Researcher: A tryptophan beside a phenylalanine on a short helix marks this site on a bacterial Pleckstrin homology domain-containing protein from Aurantimicrobium. The binder is an antibody Fv, numbered sequentially along each chain.

Target sequence: MPVVTLTNSTLHVEMSFWERVGSLSSNISIPLTSVVHATDDPTFIRHGLGFRVGGTGMPGFIAEGHFRKNGNRIFANWRRGEQVIVIELQGQKWDKLAIGCTDAKALATEINTAIAGLANN

Starting VH and VL: VH: QVQLVQSGAEVKKPGASVKVSCKASGYTFTDSYINWVRQAPGQGLEWMGWIMNDSGSTNYAQKVQGRVTMTADTSTSTAYMDLRSLRSDDTAVYYCARLGEYEDDDDSDIIDVWGQGTTVTVSS VL: DIVMTQTPLSLSVTPGQPASISCKSSQSLEEINPDTGLYWYLQKPGQPPQLLIYEVSNRFSGVPDRFSGSGSGTDFTLKISRVEAEDVGIYYCMQRADLPLTFGQGTKVEIK

In silico complex, binder last:
Amino acid sequence: MPVVTLTNSTLHVEMSFWERVGSLSSNISIPLTSVVHATDDPTFIRHGLGFRVGGTGMPGFIAEGHFRKNGNRIFANWRRGEQVIVIELQGQKWDKLAIGCTDAKALATEINTAIAGLANN
Amino acid sequence: QVQLVQSGAEVKKPGASVKVSCKASGYTFTDSYINWVRQAPGQGLEWMGWIMNDSGSTNYAQKVQGRVTMTADTSTSTAYMDLRSLRSDDTAVYYCARLGEYEDDDDSDIIDVWGQGTTVTVSS
Amino acid sequence: DIVMTQTPLSLSVTPGQPASISCKSSQSLEEINPDTGLYWYLQKPGQPPQLLIYEVSNRFSGVPDRFSGSGSGTDFTLKISRVEAEDVGIYYCMQRADLPLTFGQGTKVEIK
Repeated sequence: MPVVTLTNSTLHVEMSFWERVGSLSSNISIPLTSVVHATDDPTFIRHGLGFRVGGTGMPGFIAEGHFRKNGNRIFANWRRGEQVIVIELQGQKWDKLAIGCTDAKALATEINTAIAGLANN
Repeated sequence: QVQLVQSGAEVKKPGASVKVSCKASGYTFTDSYINWVRQAPGQGLEWMGWIMNDSGSTNYAQKVQGRVTMTADTSTSTAYMDLRSLRSDDTAVYYCARLGEYEDDDDSDIIDVWGQGTTVTVSS
Repeated sequence: DIVMTQTPLSLSVTPGQPASISCKSSQSLEEINPDTGLYWYLQKPGQPPQLLIYEVSNRFSGVPDRFSGSGSGTDFTLKISRVEAEDVGIYYCMQRADLPLTFGQGTKVEIK
């Protein structure tokens, strides 16, 4: 399962060897100034991804790779049984990240609080 | 000391099958994928597929889908490629190659170690 | 499938002179995969391929600094600043932006 962390005003998605090869990706680092919003959207894997342009997938079980929907570039790394956090970006290689996690609501709150902290500066 | 050692050359008739072995040593076999790549005489490299050595999960190139089975035996650290219904245009050198994490650049995954190759000749 | 096209297919080089090999993809590798999975291999006569360059521009361990890789999008280049006799063989680019993995058709480098 990928690990989403916040350090030094940067959002990190750290993946194991298996997750990197399966999604055809390296680890991701995004400045928080480029993060628009984070959401705990349990329907996103089924309805939000669009078509897969690279990586691996088994509908209902695995979403790993690069997706396209309505001109948006979407990175997904999720397996059945995980919650999903959806992170909306601006000015980045990805428009959205859909990442498996243990507590999507808590993680979304943490990210959105960090974004709000930037706005007060 | 990281090595992939392949089985010996094979001569086959059209319609037969061949099974090539690839024995790994000097690293943790289950921490890698094995790719199979072939090279017809005087031609370039063609990826046939890979196997995730730990789970046995595979991905095959469309051109060989339905004719190939890739397996891994974790107890002997050996990968196998079984190609069925052989045709003359399957004549090639078959390589196994390791996809693994590069220790000197820990965010990089590379295909770095190749077996010596196995010549498979298909003729009537 | 992403088609990788190499030019030239054959190259005769005077020892000590530079060489340049082009690899073009049928689709932008960064648009498919922002991490740009482009690799260069050398196959010396009678040997399996050996890795030279990973992820566009990074030299693999033990590769001399006369080898350099560059490029983006659909256009990638391998340069050898001064060709030596041991550089003889067939050079391949490979993409790992999407499955299936695909190679260029190869560039044979020979010494004049």

Modeller: That tryptophan is the target's W18, and the helix also carries F17, R20 and V21. VH faces the helix, while VL mainly meets the following loop, L24 to S26, along with H66, R68, K93 and W94. Every structure and binding outcome here is computed, not measured.

Researcher: Is there any binding benefit from VH D109P, in CDR-H3?

Modeller: None, it's a predicted liability. The aspartate lies against the target's F17 and V21 and forms a salt bridge with R20. With proline, the binder has no reliable placement. Proline removes the charge and constrains the backbone, and either could matter. We keep the starting design.

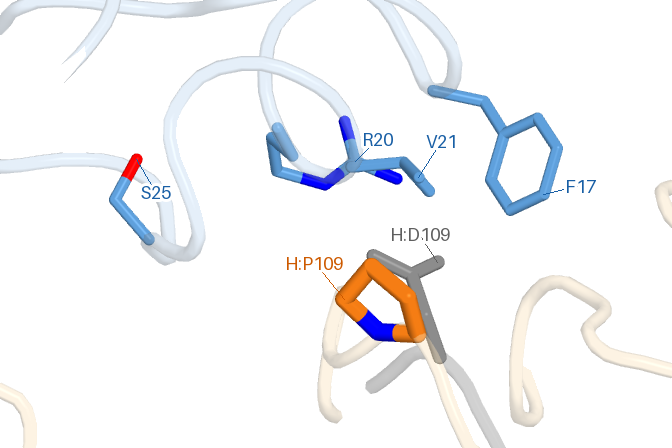
VH D109P near the target's F17, R20 and V21, with the old side chain gray, the new one orange and target residues blue. Dashes in these pictures mark polar contacts in a single prediction; the discussion ignores those that don't recur across predictions.

Researcher: Does VH Y33W, in CDR-H1, make the binder bind better?

Modeller: No, predicted binding is far worse. The tyrosine nestles against the target's F17, W18 and V21, and the tryptophan variant yields no trustworthy complex. The larger ring may not fit there, so tyrosine stays.

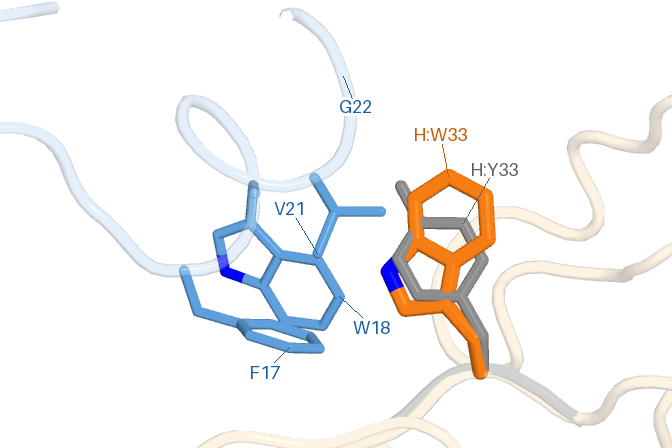
VH Y33W, laid onto the earlier design's pose, near the target's F17, W18 and V21.

Researcher: How does VH D109F affect the thermodynamic favourability of binding?

Modeller: It goes up in the prediction. The salt bridge is gone, but the phenylalanine contacts the target's F17, R20, V21 and L24. Covering that largely hydrophobic patch seems worth more than the charge pair. VH D106, VH D107 and VL N33 gain hydrogen bonds to the target's R20, N27 and H66 respectively, while VL I32 loses one to H66. This becomes the best design so far.

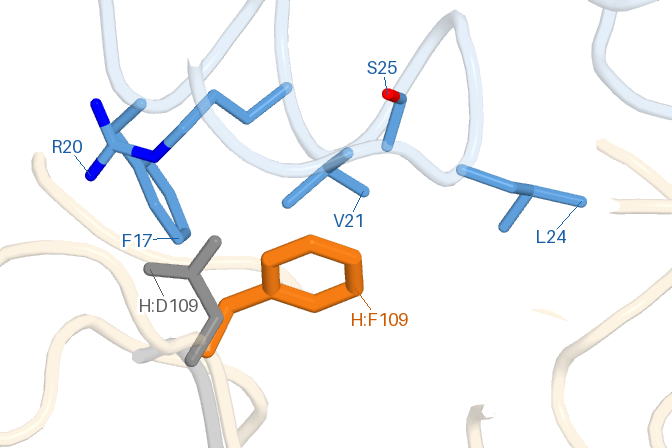
VH D109F among the target's F17, R20, V21 and L24.

Researcher: Any benefit from VH Y33K on that background?

Modeller: None, it's a large predicted liability. The tyrosine's contacts with the target's F17, W18 and V21 give way to an uncertain pose. Lysine offers a flexible, charged chain where a flat ring lay, probably a poor match for nonpolar neighbours.

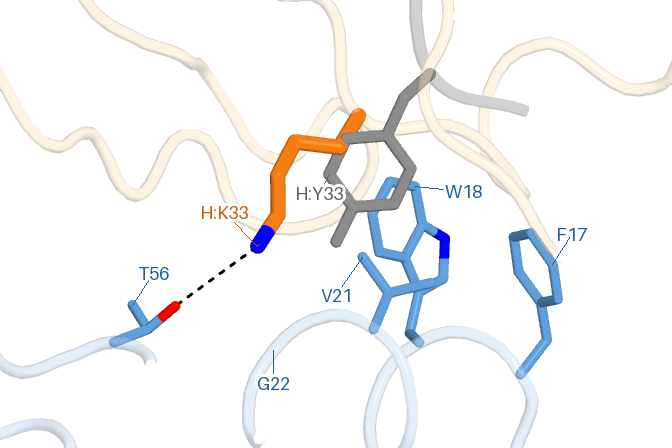
VH Y33K beside the target's F17, W18 and V21.

Researcher: Does VL D98Q, in CDR-L3, improve binding?

Modeller: Yes, predicted binding goes up. The aspartate rests against the target's G54, whereas glutamine hydrogen-bonds to the backbone of V53. Its longer, neutral side chain can donate a hydrogen bond, which plausibly suits this strand. VL L99 also regains contact with the target's L24. The edit joins VH D109F in the best design so far.

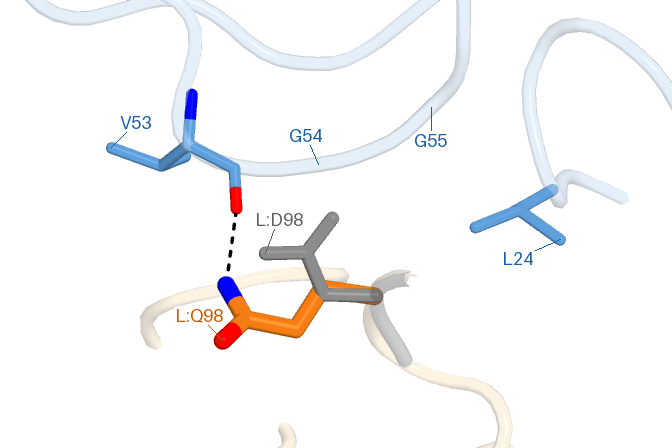
VL D98Q near the target's L24, V53 and G54.

Researcher: What does VH M52N/S57R, in CDR-H2, do to the favourability of binding?

Modeller: The computed favourability rises. Asparagine keeps the methionine's contact with the target's W18, and VH D54 now meets that ring too. The serine has no steady partner, and its arginine replacement only grazes the target's I62. The loop may settle better around W18, but neither edit can take the credit alone. Both carry forward.

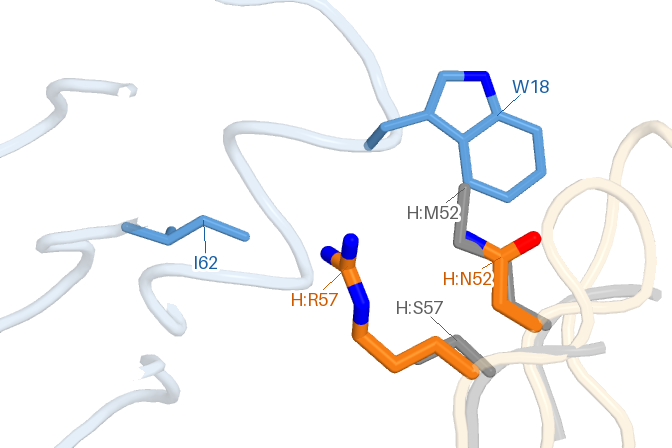
VH M52N/S57R with the target's W18 and I62.

Researcher: Is anything gained from VH E101M/D107P, in CDR-H3?

Modeller: No, the pair is a predicted liability. Methionine keeps the glutamate's contact with the target's F17 but cannot form its salt bridge to R20. Proline retains a backbone hydrogen bond to R20 and leans against it, but gives up the aspartate's contacts with S26 and N27, including a hydrogen bond. Either loss could explain the decline, and neither edit is kept.

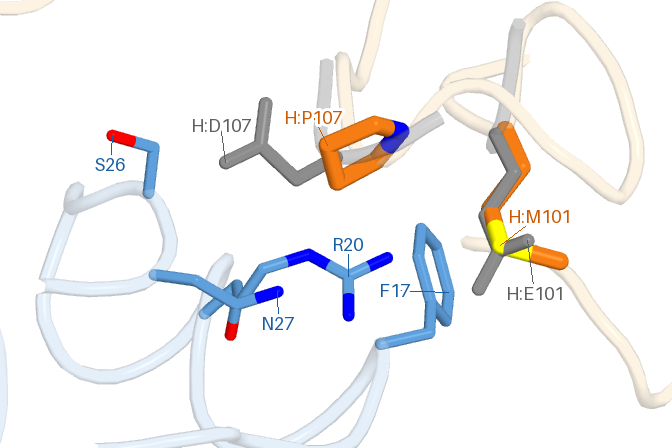
VH E101M/D107P near the target's F17, R20, S26 and N27.

Researcher: Does VH D54A, in CDR-H2, make it bind better?

Modeller: No, predicted binding stays about the same. Alanine touches the target's W18 as the aspartate does, suggesting that the carboxylate adds little to this contact. The best design so far keeps aspartate.

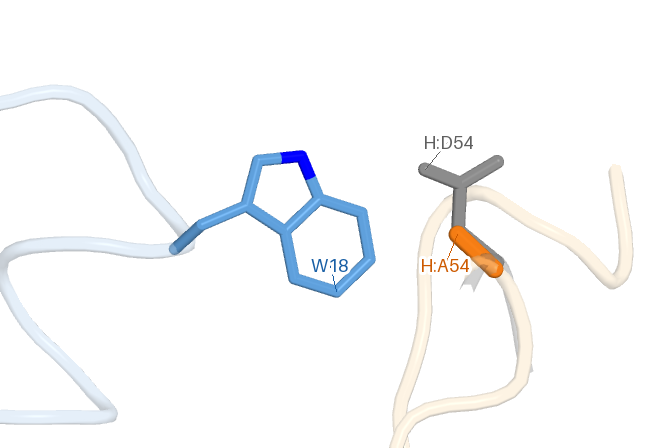
VH D54A beside the target's W18.

Researcher: How is binding affected by VL L99S, in CDR-L3?

Modeller: Its predicted favourability drops sharply. The leucine makes a hydrophobic contact with the target's L24, and with serine no dependable binding arrangement emerges. A small polar side chain presumably leaves that surface uncovered, so leucine stays.

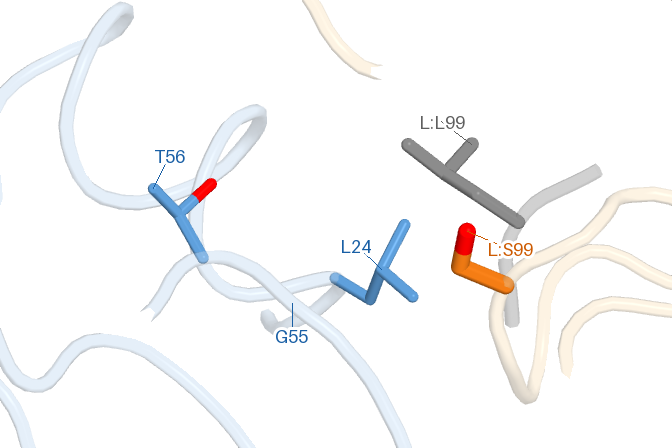
VL L99S near the target's L24, G55 and T56.

Researcher: Any binding benefit from VH D106V, in CDR-H3?

Modeller: No benefit and no harm are predicted. The aspartate by now only skims the target's R20, and valine hydrogen-bonds to it through the backbone. That bond needs no particular side chain, which may explain the tolerance. The edit isn't adopted.

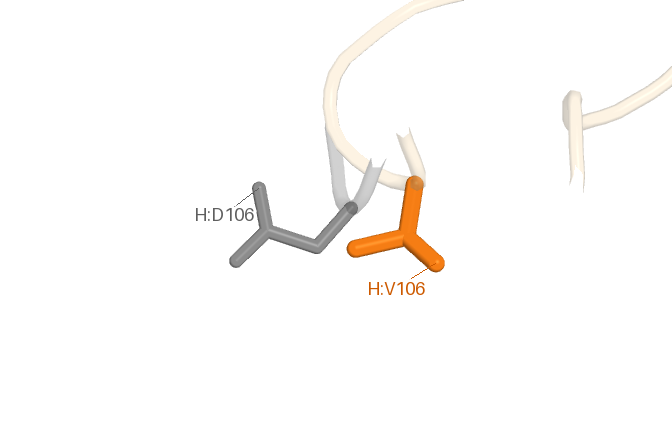
VH D106V, with no target residue close enough to be drawn.

Researcher: Does VH L99V/G100M, also in CDR-H3, strengthen binding?

Modeller: No, it is predicted to bind far worse. Valine keeps the leucine's contacts with the target's F17 and V21, and methionine, like the glycine, just brushes F17. Further along, however, VH D107 loses its hydrogen bonds to the target's R20 and N27. Adding a branch near the backbone or replacing a flexible glycine could reshape the loop, though this step can't separate the two. Both are dropped.

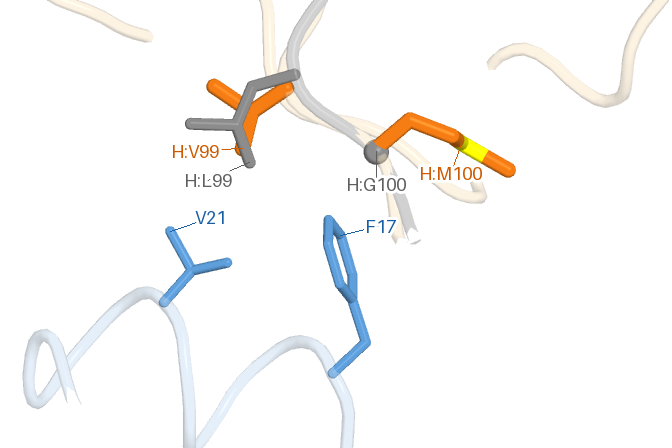
VH L99V/G100M against the target's F17 and V21.

Researcher: What happens to the favourability of binding with VH Y33D?

Modeller: It falls steeply in the prediction. Without the tyrosine against the target's F17, W18 and V21, the pose is again unresolved. Since tryptophan, lysine and aspartate all fare badly, I infer that this spot needs both an uncharged ring and the right size.

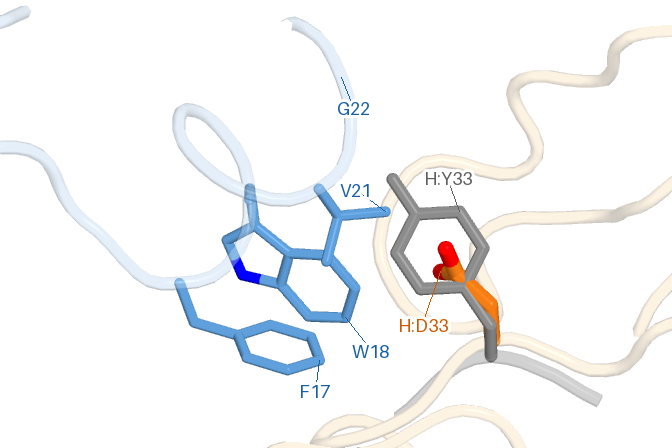
VH Y33D near the target's F17, W18 and V21.

Researcher: Is there a benefit from VH L99M on its own?

Modeller: Neither benefit nor harm is expected. Leucine reaches the target's F17 and V21, while methionine meets only V21. A flexible hydrophobic chain of similar size seems an adequate substitute, but the best design so far retains leucine.

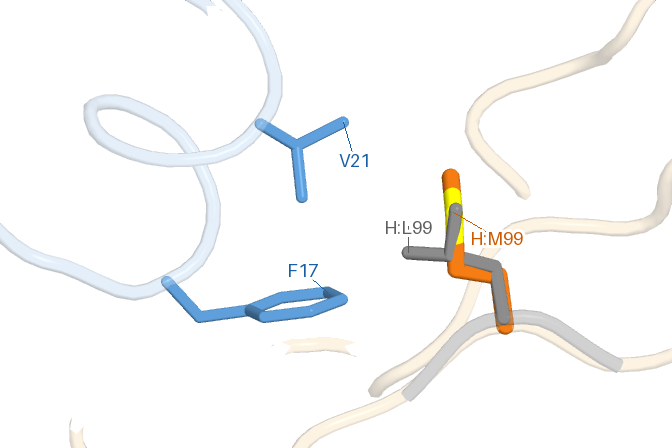
VH L99M beside the target's F17 and V21.

Researcher: Does VH N59S/VL N33W, in CDR-H2 and CDR-L1, give better binding?

Modeller: No, modelled binding is much worse. VH position 59 has only a glancing contact with the target's T56 either way. VL N33, though, lies against the target's H66 and hydrogen-bonds to it and to the L24 backbone, whereas tryptophan merely brushes S26 and N27. VL E31 and I32 lose their backbone bonds to the target's R68, and VL P34 leaves K93. The bulky ring probably displaces CDR-L1, although the edits come together. Neither is kept.

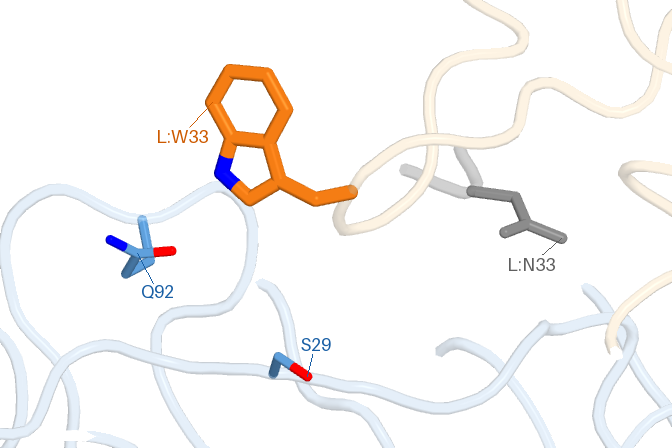
VL N33W near the target's S29 and Q92, with the old binder laid onto the new pose.

Researcher: How does VL I32L/N33G affect the favourability of binding?

Modeller: The prediction is that it goes down. The backbone hydrogen bond from VL position 32 moves from the target's R68 to H66. Glycine loses the asparagine's bonds to L24 and H66, and only skirts H66, K93 and W94. VL P34 trades its snug contact with the target's K93 for a backbone bond and reaches S25 and I28, while VL D35 loses its bond to S25. Both pairs that replace the asparagine suffer, which suggests its amide matters without proving it. We keep the existing loop.

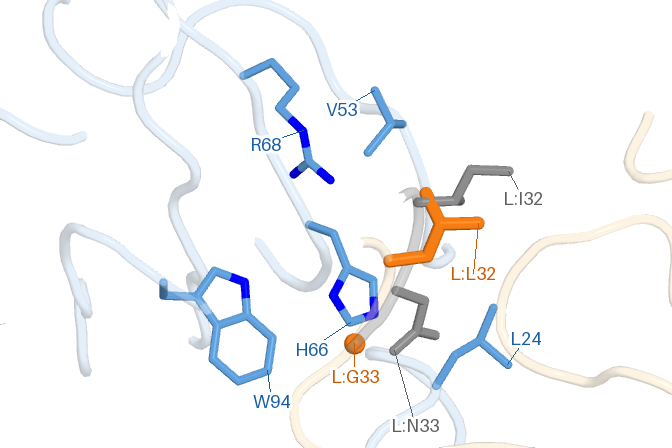
VL I32L/N33G near the target's L24, H66, R68 and W94.

Researcher: Any binding benefit from VH W50R, in CDR-H2?

Modeller: None, the predicted penalty is large. The tryptophan sits against the target's V21, and the arginine variant has no convincing pose. Putting a charge in place of a broad ring beside valine is likely costly, so tryptophan stays.

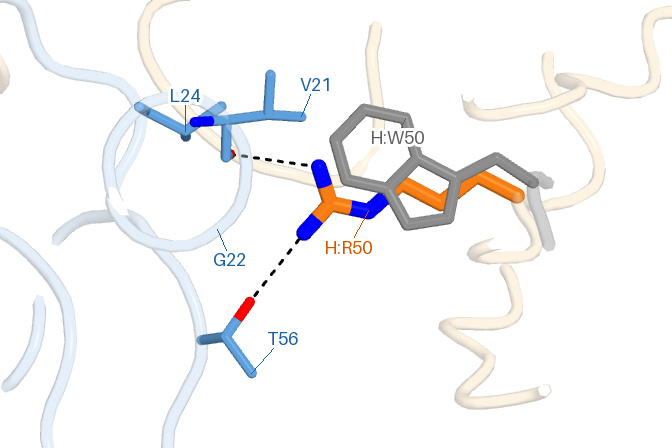
VH W50R near the target's V21, G22 and L24.

Researcher: Does VH N52Q/VL P34A, in CDR-H2 and CDR-L1, make it bind better?

Modeller: No, predicted binding is far worse. Glutamine contacts the target's W18 as asparagine does. Alanine keeps the proline's contacts with K93 and W94 and adds a backbone bond to K93. Yet VL I32 and D35 lose their hydrogen bonds to the target's R68 and S25 respectively. Proline may hold CDR-L1 in shape, but the contacts don't fully explain so large a drop, and glutamine could share the blame. Both edits are left out.

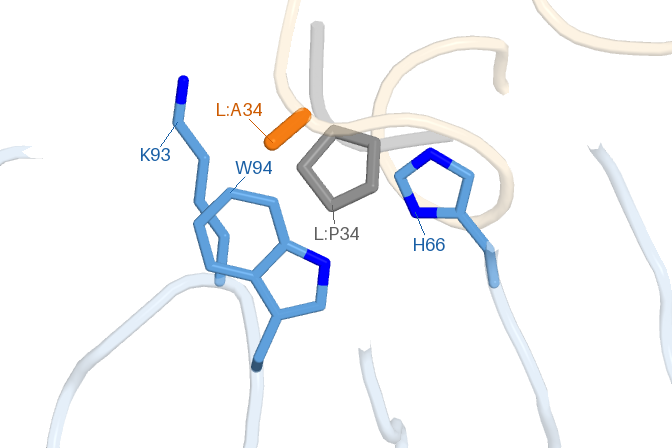
VL P34A near the target's H66, K93 and W94.

Researcher: Which design is best overall?

Modeller: The one with VH M52N/S57R/D109F and VL D98Q. It is predicted to bind far better than the start, with moderate confidence in the interface.

Its sequences: VH: QVQLVQSGAEVKKPGASVKVSCKASGYTFTDSYINWVRQAPGQGLEWMGWINNDSGRTNYAQKVQGRVTMTADTSTSTAYMDLRSLRSDDTAVYYCARLGEYEDDDDSFIIDVWGQGTTVTVSS VL: DIVMTQTPLSLSVTPGQPASISCKSSQSLEEINPDTGLYWYLQKPGQPPQLLIYEVSNRFSGVPDRFSGSGSGTDFTLKISRVEAEDVGIYYCMQRAQLPLTFGQGTKVEIK

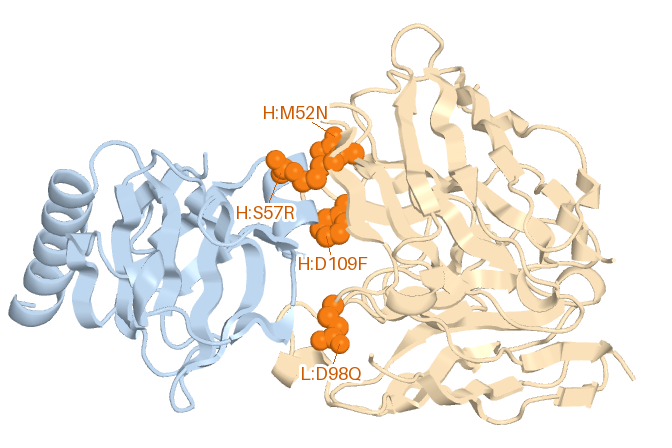
The whole final complex, with the target pale blue, the binder pale orange and side chains that differ from the start as orange spheres.

Researcher: So what does this target want from a binder?

Modeller: The predictions favor well-fitted hydrophobic cover over the target's F17, W18, V21 and L24. That means tyrosine at VH 33, tryptophan at VH 50, phenylalanine at VH 109, leucine or methionine at VH 99, and leucine at VL 99.

Around that patch, they favor polar partners: VH E101 and D107 for the target's R20 and N27, VL Q98 for its V53 backbone, VL N33 for its H66 and L24 backbone, and VL D35 for its S25 and S26. VH N52 and R57 are favored as a pair, while VH 54 and 106 each tolerate a small nonpolar replacement.

They argue against charge at VH 33 or 50, extra bulk at VH 33, proline at VH 109 and a small polar residue at VL 99. Be cautious with VH G100, VL N33 and VL P34 too. The evidence there comes from paired edits, but each pair weakens predicted binding and breaks hydrogen bonds elsewhere in the loop.